Mutating a nanobody against a Bacillota alpha/beta hydrolase

The starting design was a 121-residue nanobody (VHH) modelled against an alpha/beta hydrolase from Bacillota. None of these binders was made or assayed; all structures and binding effects are predictions. Numbering runs sequentially along each chain, not by an antibody scheme.

Target sequence: MALIRINFMAASLHRTVPLMVCLPTDKLVPDEQGVPRPIQGPFATLYLLHGILGSEVDWISGTRIQRWADERNLAVVMPAGENSFYTDHPWSGETYSQFIGQELIDFTRRTFPLSHQRDQTFIGGLSMGGYGALYNGLKFHDIFGAIVSLSAGLNVRPGMEKLRQNLSGLRKRPHISMAFLAQI

Starting nanobody: EVQLVESGGGLVQPGGSLRLSCAASGSISSVRVMAWYRQAPGKGRELVAGIIIREFTVYADSVKGRFTISRDNAKNTLYLQMNSLRPEDTAVYYCAFLIPEDDDDIFKYYWGQGTLVTVSS

Structure prediction before any mutation:
Amino acid sequence: MALIRINFMAASLHRTVPLMVCLPTDKLVPDEQGVPRPIQGPFATLYLLHGILGSEVDWISGTRIQRWADERNLAVVMPAGENSFYTDHPWSGETYSQFIGQELIDFTRRTFPLSHQRDQTFIGGLSMGGYGALYNGLKFHDIFGAIVSLSAGLNVRPGMEKLRQNLSGLRKRPHISMAFLAQI
Amino acid sequence: EVQLVESGGGLVQPGGSLRLSCAASGSISSVRVMAWYRQAPGKGRELVAGIIIREFTVYADSVKGRFTISRDNAKNTLYLQMNSLRPEDTAVYYCAFLIPEDDDDIFKYYWGQGTLVTVSS
């Protein structure tokens, strides 16, 4: 699983924005003759939003998301959202919904071999990021085929601790669908 | 399987009001997200209003201050009060419930069949 750090100019936010990307593009799979070949895209993609007081690295450093995604050949995109709740801010001109549902989608789809199919494009998050996933998932329902929302509206510190405990402690369902991403 | 039935659409003059209702046909064990969408002729389906996590309301900019989303939890019914209607509000209105398929936090869309709202002078 390749791990990629990107800084790109986000017109919607009027600044360079960091993001982390997990890609299965470094994997080899055997062909019909057993010869190792590069894995082929396009890949299903999860846009994964961090909580309040967090950053684009929180999911990588605090959870098993990279391993979980690797096991499923799932691309994961983790943008920096600051403390925005991923909404549009008239006072600053920062249009986080345009960033999440348009600019980030377009940029990552142009740059990486990602699927453009709605049923292969997902949004998720914890706490503030869980709210952001619901809001942007509803607003851009033509883009996101499924929404994962963990402890949306909880206090940030307790919500982050619950996520860490849940992801580190979940042992009962190792064969679980996308539905249990939040429980890894 | 959840079935949703919209009602309350019709023909109204500009500046008029309508109240849309969306009733669920079955038991909904964990409905946290409810929304109204609309689709005008030749356009995609767009979000009009939503209730997120039972308490947060969101509105499209074009309807803010004119439309009010509400729910009756005892009846599993979602409402949309539409005031100061404009010709550009003419669309088929759909309700959507986002319901997890199990104990997970993955939400799936359940749609009604739609109710037509026509705003015409």
């Amino acid at each position: 699983m390749a791990l990629i750090r990107i800084n790109f100019m986000a017109a919607s936010l009027h600044r360079t924005v960091p993001l982390m990307v997990c890609l299965p593009t470094d994997k080899l799979v055997p062909d019909e003759q057993g010869v190792p070949r590069p894995i082929q895209g396009p890949f299903a993609t999860l846009y994964l939003l961090h909580g309040i007081l967090g950053s684009e690295v929180d999911w990588i450093s605090g959870t098993r998301i990279q391993r979980w995604a690797d096991e499923r050949n799932l691309a994961v995109v983790m943008p920096a959202g600051e403390n925005s709740f991923y909404t549009d801010h008239p006072w600053s001109g920062e249009t986080y919904s345009q960033f999440i549902g348009q600019e980030l989608i377009d940029f990552t789809r142009r740059t990486f071999p990602l699927s453009h199919q709605r049923d292969q494009t997902f949004i998720g998050g914890l706490s503030m990021g869980g709210y952001g996933a619901l809001y942007n998932g509803l607003k851009f329902h033509d883009i996101f085929g499924a929404i994962v929302s963990l402890s949306a509206g909880l206090n940030v510190r307790p919500g982050m601790e619950k996520l860490r405990q849940n992801l580190s402690g979940l042992r009962k369902r190792p064969h679980i669908s996308m539905a249990f991403l939040a429980q890894i | 399987e959840v079935q949703l039935v919209e009602s309350g659409g019709g023909l109204v003059q500009p500046g008029g009001s309508l109240r849309l209702s969306c009733a669920a046909s079955g038991s909904i064990s964990s409905v946290r997200v409810m929304a109204w969408y609309r689709q005008a002729p030749g356009k995609g389906r767009e979000l009009v209003a939503g209730i997120i996590i039972r308490e947060f309301t969101v509105y499209a900019d074009s309807v803010k201050g004119r439309f009010t989303i509400s729910r009756d939890n005892a009846k599993n019914t979602l409402y949309l009060q539409m005031n100061s209607l404009r010709p550009e509000d003419t669309a088929v209105y759909y309700c959507a419930f986002l319901i997890p398929e199990d104990d997970d936090d993955i939400f799936k869309y359940y749609w009604g069949q739609g109710t037509l709202v026509t705003v015409s002078s």

The nanobody lay across a largely hydrophobic helical face. In CDR2, I52 rested against target Y131, L134, Y135 and L138, flanked by I53, F56 and V58, while V33 of CDR1 met target L134 and L138. Framework residues Y37, R45, L47 and W111 gathered around target L138, K139 and H141. CDR3 followed a target strand, with backbone-to-backbone hydrogen bonds from D105 to target S149 and from F107 to target I147. This design served as the current lead until a mutant displaced it.

1. V33P+D103Y+I106M was predicted to bind far worse. V33 had touched target L134 and L138, D103 had no lasting contact, and I106 had grazed target A146 to V148 and F180. The mutant could not be placed reliably on the target. Proline may have distorted CDR1, but no single mutation could be blamed.

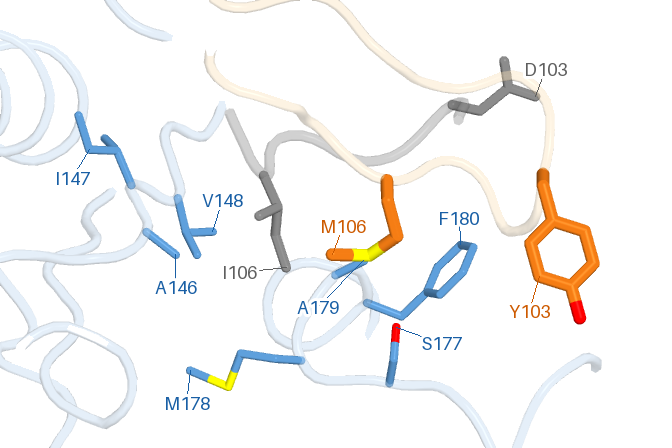
I106M and D103Y overlaid on the starting pose near target A146 to V148 and F180, with old side chains gray, new ones orange and target residues blue. Throughout, dashed lines are the polar contacts of just the one model drawn; only those that persist from model to model count as bonds in the text.

2. V33I+A35F+I52L+D105V also scored far below the start, and its binding position was uncertain. It altered two residues lying on the target helix, V33 and I52, along with D105 at the strand and A35, which had no steady contact. Every replacement was hydrophobic, so nonpolar character alone was evidently not enough.

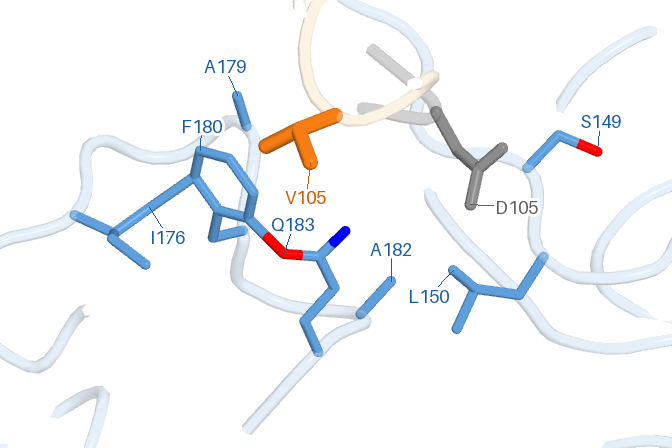
D105V overlaid on the starting pose, near target S149, L150 and F180.

3. With I52R+V58T+D104E, predicted affinity was much lower and no dependable complex emerged. I52 had sat among the target's leucines and tyrosines, V58 had met target Y135, and D104 had no regular partner. Putting a charge and a hydroxyl onto that greasy patch was a plausible cause, though neither was tried alone.

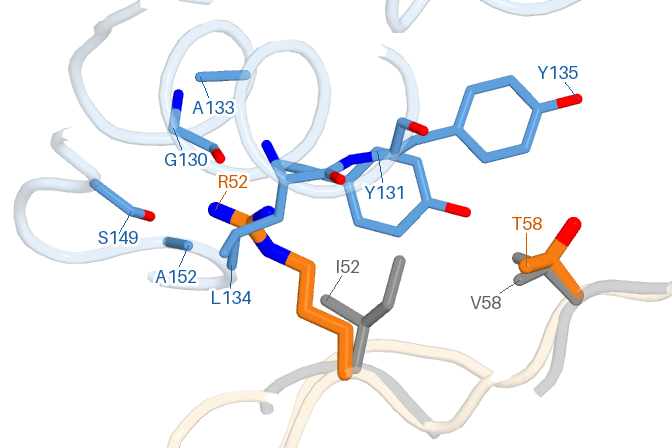
I52R and V58T overlaid on the starting pose, near target Y131, L134 and Y135.

4. A35M, in CDR1, was strongly disfavored by the calculation, leaving no trustworthy pose. The alanine had made no steady target contact, so lost contacts could not explain this. Together with A35F in mutant 2, the result suggested that there was little room for a large side chain here.

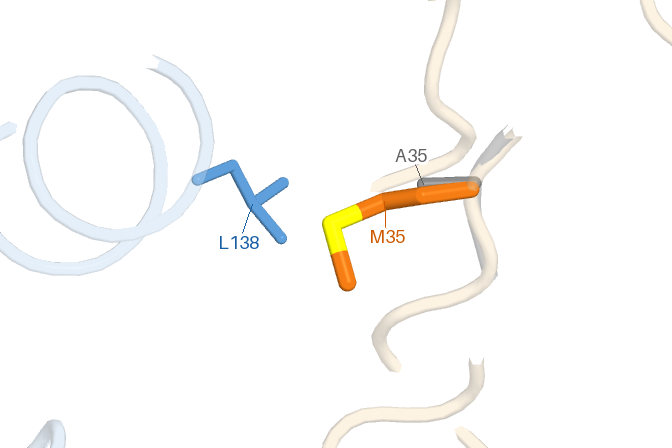
A35M overlaid on the starting pose, beside target L138.

5. R32Q+D105V+F107L+K108R was predicted to improve binding greatly and became the current lead. L107 kept the backbone hydrogen bond to target I147 and now leaned on that residue instead of target L134. Nearby, the binder's L98 also gained contact with target I147. V105 gave up the bond to target S149 and only brushed target I147, V148 and F180. Positions 32 and 108 stayed out of steady contact. A better hydrophobic fit around target I147 may have helped, but the four mutations shared the credit.

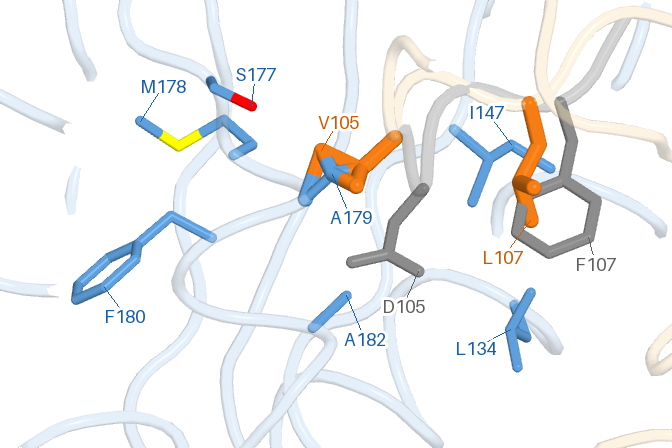
D105V and F107L, with target L134, I147 and F180.

6. I52L+I106R+Y109F scored far below the current lead. The binder shifted, L52 reached target Y131 and L134 but no longer Y135 or L138, and V58 lost target Y135 too. In CDR3, R106 lay against target A146 and V148. F109, lacking tyrosine's hydroxyl, dropped a hydrogen bond to the target G137 backbone, kept target L138 and H141, and added I147. The new CDR3 contacts apparently did not offset the losses.

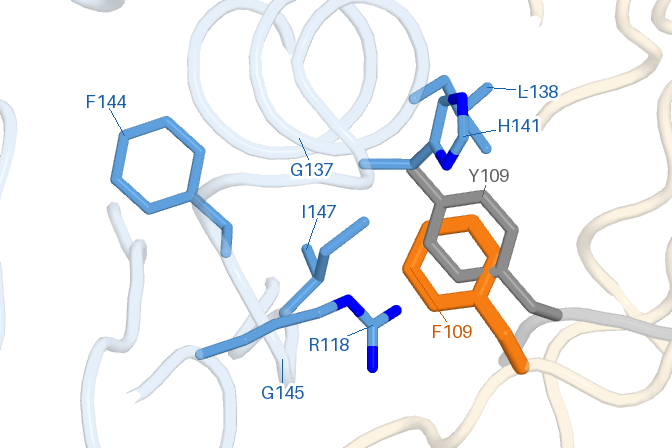
Y109F, with target G137, L138, H141 and I147.

7. For I52L+I53T+V58L+V105I, predicted affinity was lower. L52 again missed target Y135 and L138, and the more polar T53 lost isoleucine's contacts with target Y131, L134, A152 and G153. L58 kept target Y135, while I105 settled against target V148, L150 and L181. The repeated pattern at 52 suggested that isoleucine's branching, close to the backbone, suited this helix better than leucine's.

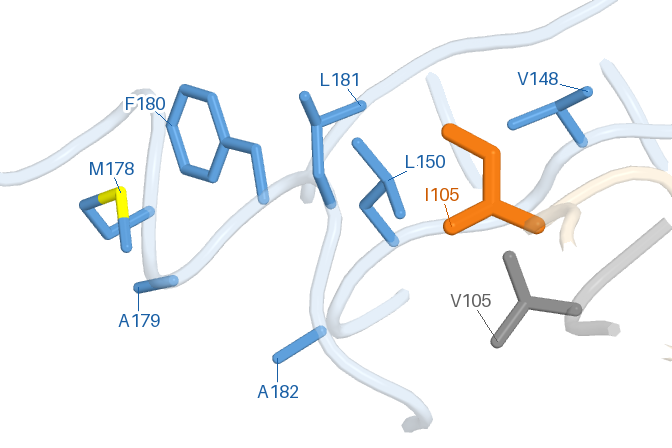
V105I, with target V148, L150 and L181.

8. F56I+D104T+V105D left predicted binding about unchanged, and the current lead stayed. The smaller I56 only skimmed target Y131, where phenylalanine had engaged both Y131 and L154. T104 found no steady partner, and D105 touched target L150. As the pose moved, I52 lost target Y135, so that contact did not seem indispensable. Restoring aspartate at 105 with no net cost also cast doubt on D105V as the source of mutant 5's gain.

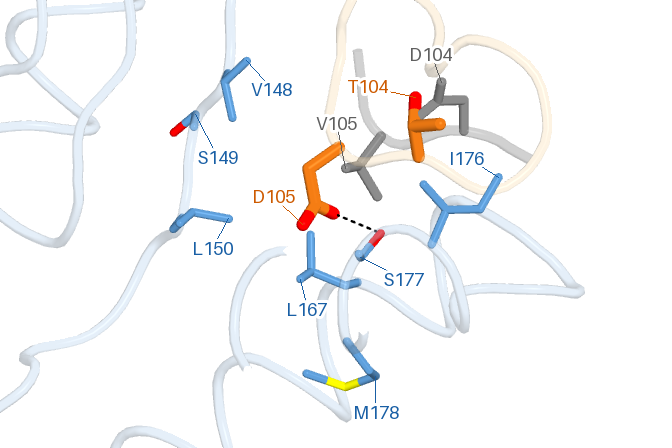
V105D and D104T, with target V148, S149 and L150.

9. L107W was predicted to impair binding severely. The backbone bond to target I147 survived, but the side chain left I147 for target L134 and the binder shifted. The starting phenylalanine had also touched L134, which suggested that aromatic rings fitted less well than leucine beside the strand.

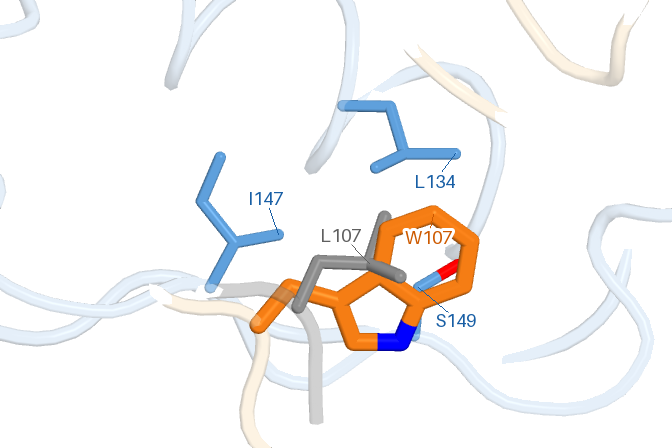
L107W, with target L134, I147 and S149.

10. I106L was predicted to bind worse. Isoleucine had lightly touched target A146, I147 and V148, whereas leucine pressed against target V148 and M178 in an altered pose. Firmer contact therefore did not mean a better design. Beta-branched residues favor extended backbones, so isoleucine may have helped hold CDR3 along the strand.

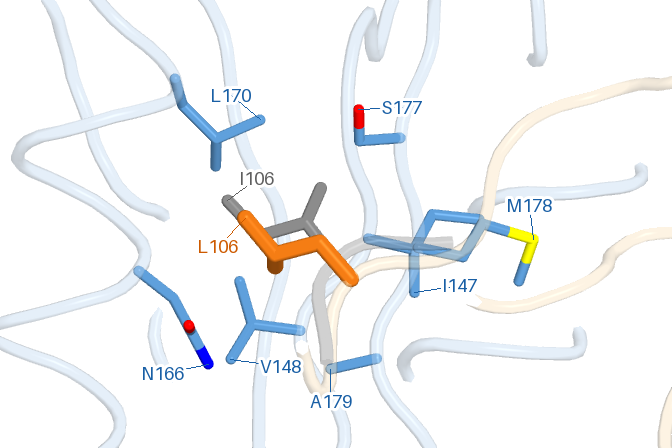
I106L near target I147, V148 and M178, with the earlier binder overlaid on the new pose.

11. The calculation heavily disfavored L107E and gave no reliable placement for it. Leucine had supplied both a backbone bond and nonpolar contact to target I147. Glutamate can offer the same backbone bond, so the likelier problem was the cost of burying a negative charge against a hydrophobic surface.

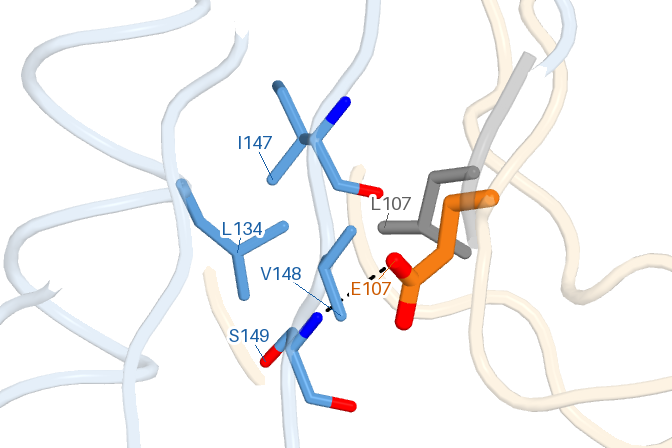
L107E, with target L134, I147 and V148.

12. Y109L scored above the current lead and replaced it. Leucine retained the contacts with target L138 and H141 while giving up tyrosine's hydrogen bond to the target G137 backbone, which thus appeared dispensable. The pose changed, and I106 gained contact with target L170. A smaller, nonaromatic side chain may have let CDR3 settle more comfortably.

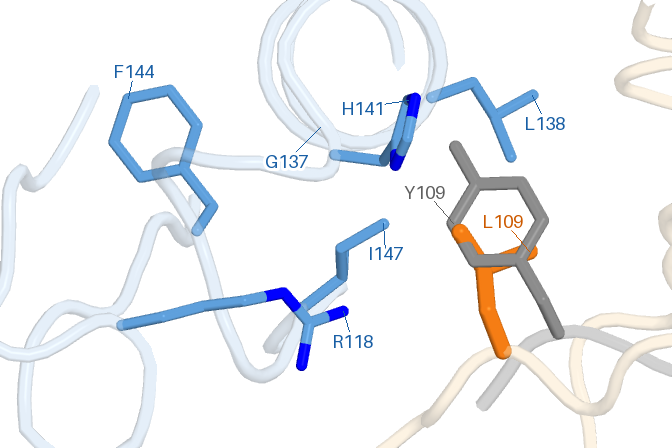
Y109L, with target G137, L138 and H141.

13. Predicted affinity was higher for S30N+V33A+I53L, which became the current lead. A33 kept target L138 but released L134. Position 53, which in the preceding lead had touched target F180 and L181, now met target L134. The binder moved, V105 lost target L150, and position 30 remained without a steady partner. Shrinking 33 may have made room for L53, although these mutations were never separated.

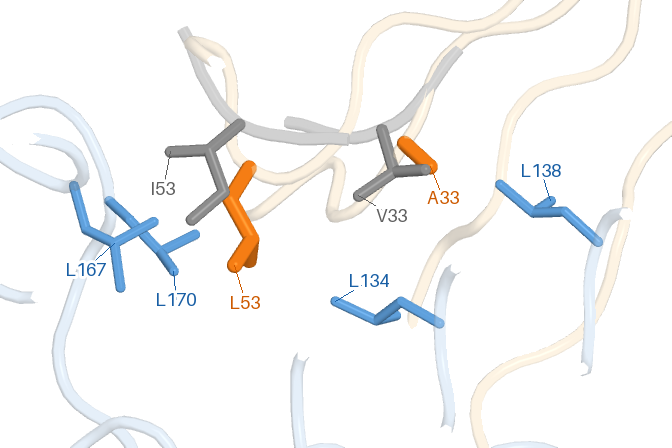
I53L and V33A near target L134 and L138, with the earlier binder overlaid on the new pose.

14. A33G+L98A+I106L was predicted to impair binding. Glycine, having no side chain, lost target L138, and A98 lost target I147 and only grazed L138. L106 rested on target A146, where isoleucine had brushed A146, I147 and F180. In the shifted pose, L53 gained target Y131. Trimming two hydrophobic contacts was plausibly costly, but I106L had already been disfavored alone and could have accounted for the decline.

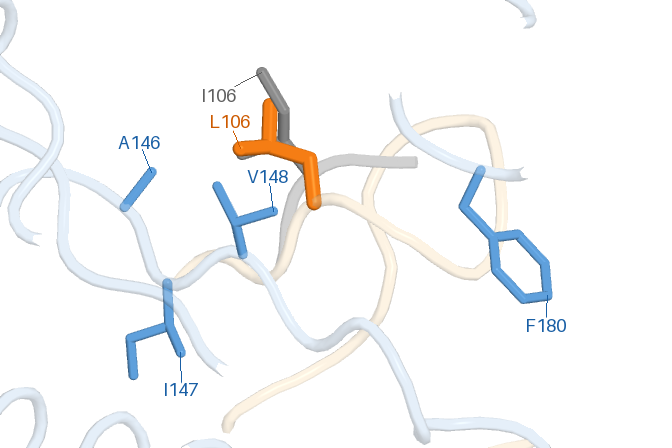
I106L, with target A146, I147 and F180.

15. E55R scored about level with the current lead, which was retained. The pose shifted, but neither glutamate nor arginine made steady contact with the target. Reversing the charge at this CDR2 position probably mattered little because it lay outside the packed interface.

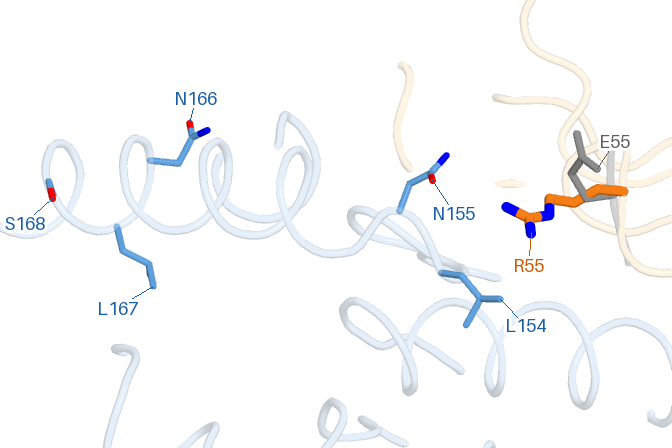
E55R, with target L154, N155 and L167.

The best design overall was mutant 13, carrying S30N+R32Q+V33A+I53L+D105V+F107L+K108R+Y109L. It was predicted to bind far better than the start, with a confidently modelled interface.

Final nanobody: EVQLVESGGGLVQPGGSLRLSCAASGSISNVQAMAWYRQAPGKGRELVAGIILREFTVYADSVKGRFTISRDNAKNTLYLQMNSLRPEDTAVYYCAFLIPEDDDVILRLYWGQGTLVTVSS

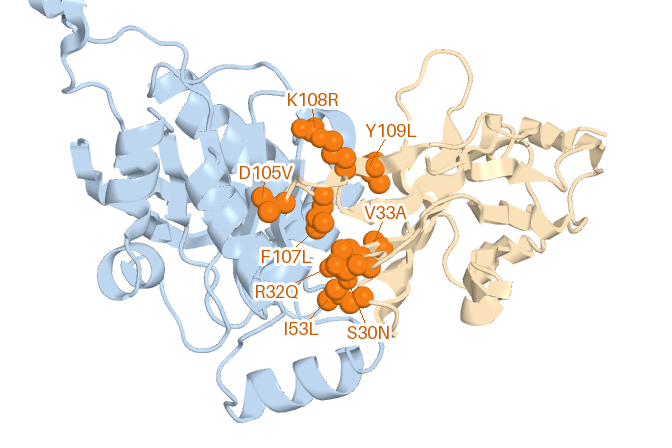
The final complex, with the target pale blue, the binder pale orange and side chains that differ from the start shown as orange spheres.

The predictions favored a binder that covered the target's helical face with hydrophobic side chains of the right size. I52 spanned target Y131, L134, Y135 and L138, supported by L53, F56 and V58. Target L138 was also met by A33, L47 and L109, with leucine preferred over tyrosine at 109. In the framework, never mutated here, Y37 hydrogen-bonded to the target L138 backbone, and Y37, R45 and W111 surrounded target H141. At the strand, the calculations favored a medium aliphatic residue at 107, bonded through its backbone to target I147 and joined there by L98. Isoleucine was preferred at 106, while V105 reached target A179 and F180 from a seemingly more tolerant position.

The clearest things to avoid, each disfavored as a single mutation, were methionine at 35, tryptophan or glutamate at 107, and leucine at 106. Replacing I52 or trimming A33 and L98 also lowered predicted binding, though only tested alongside other changes. Overall, the predictions favored close nonpolar fit at the helix and strand over added bulk or charge.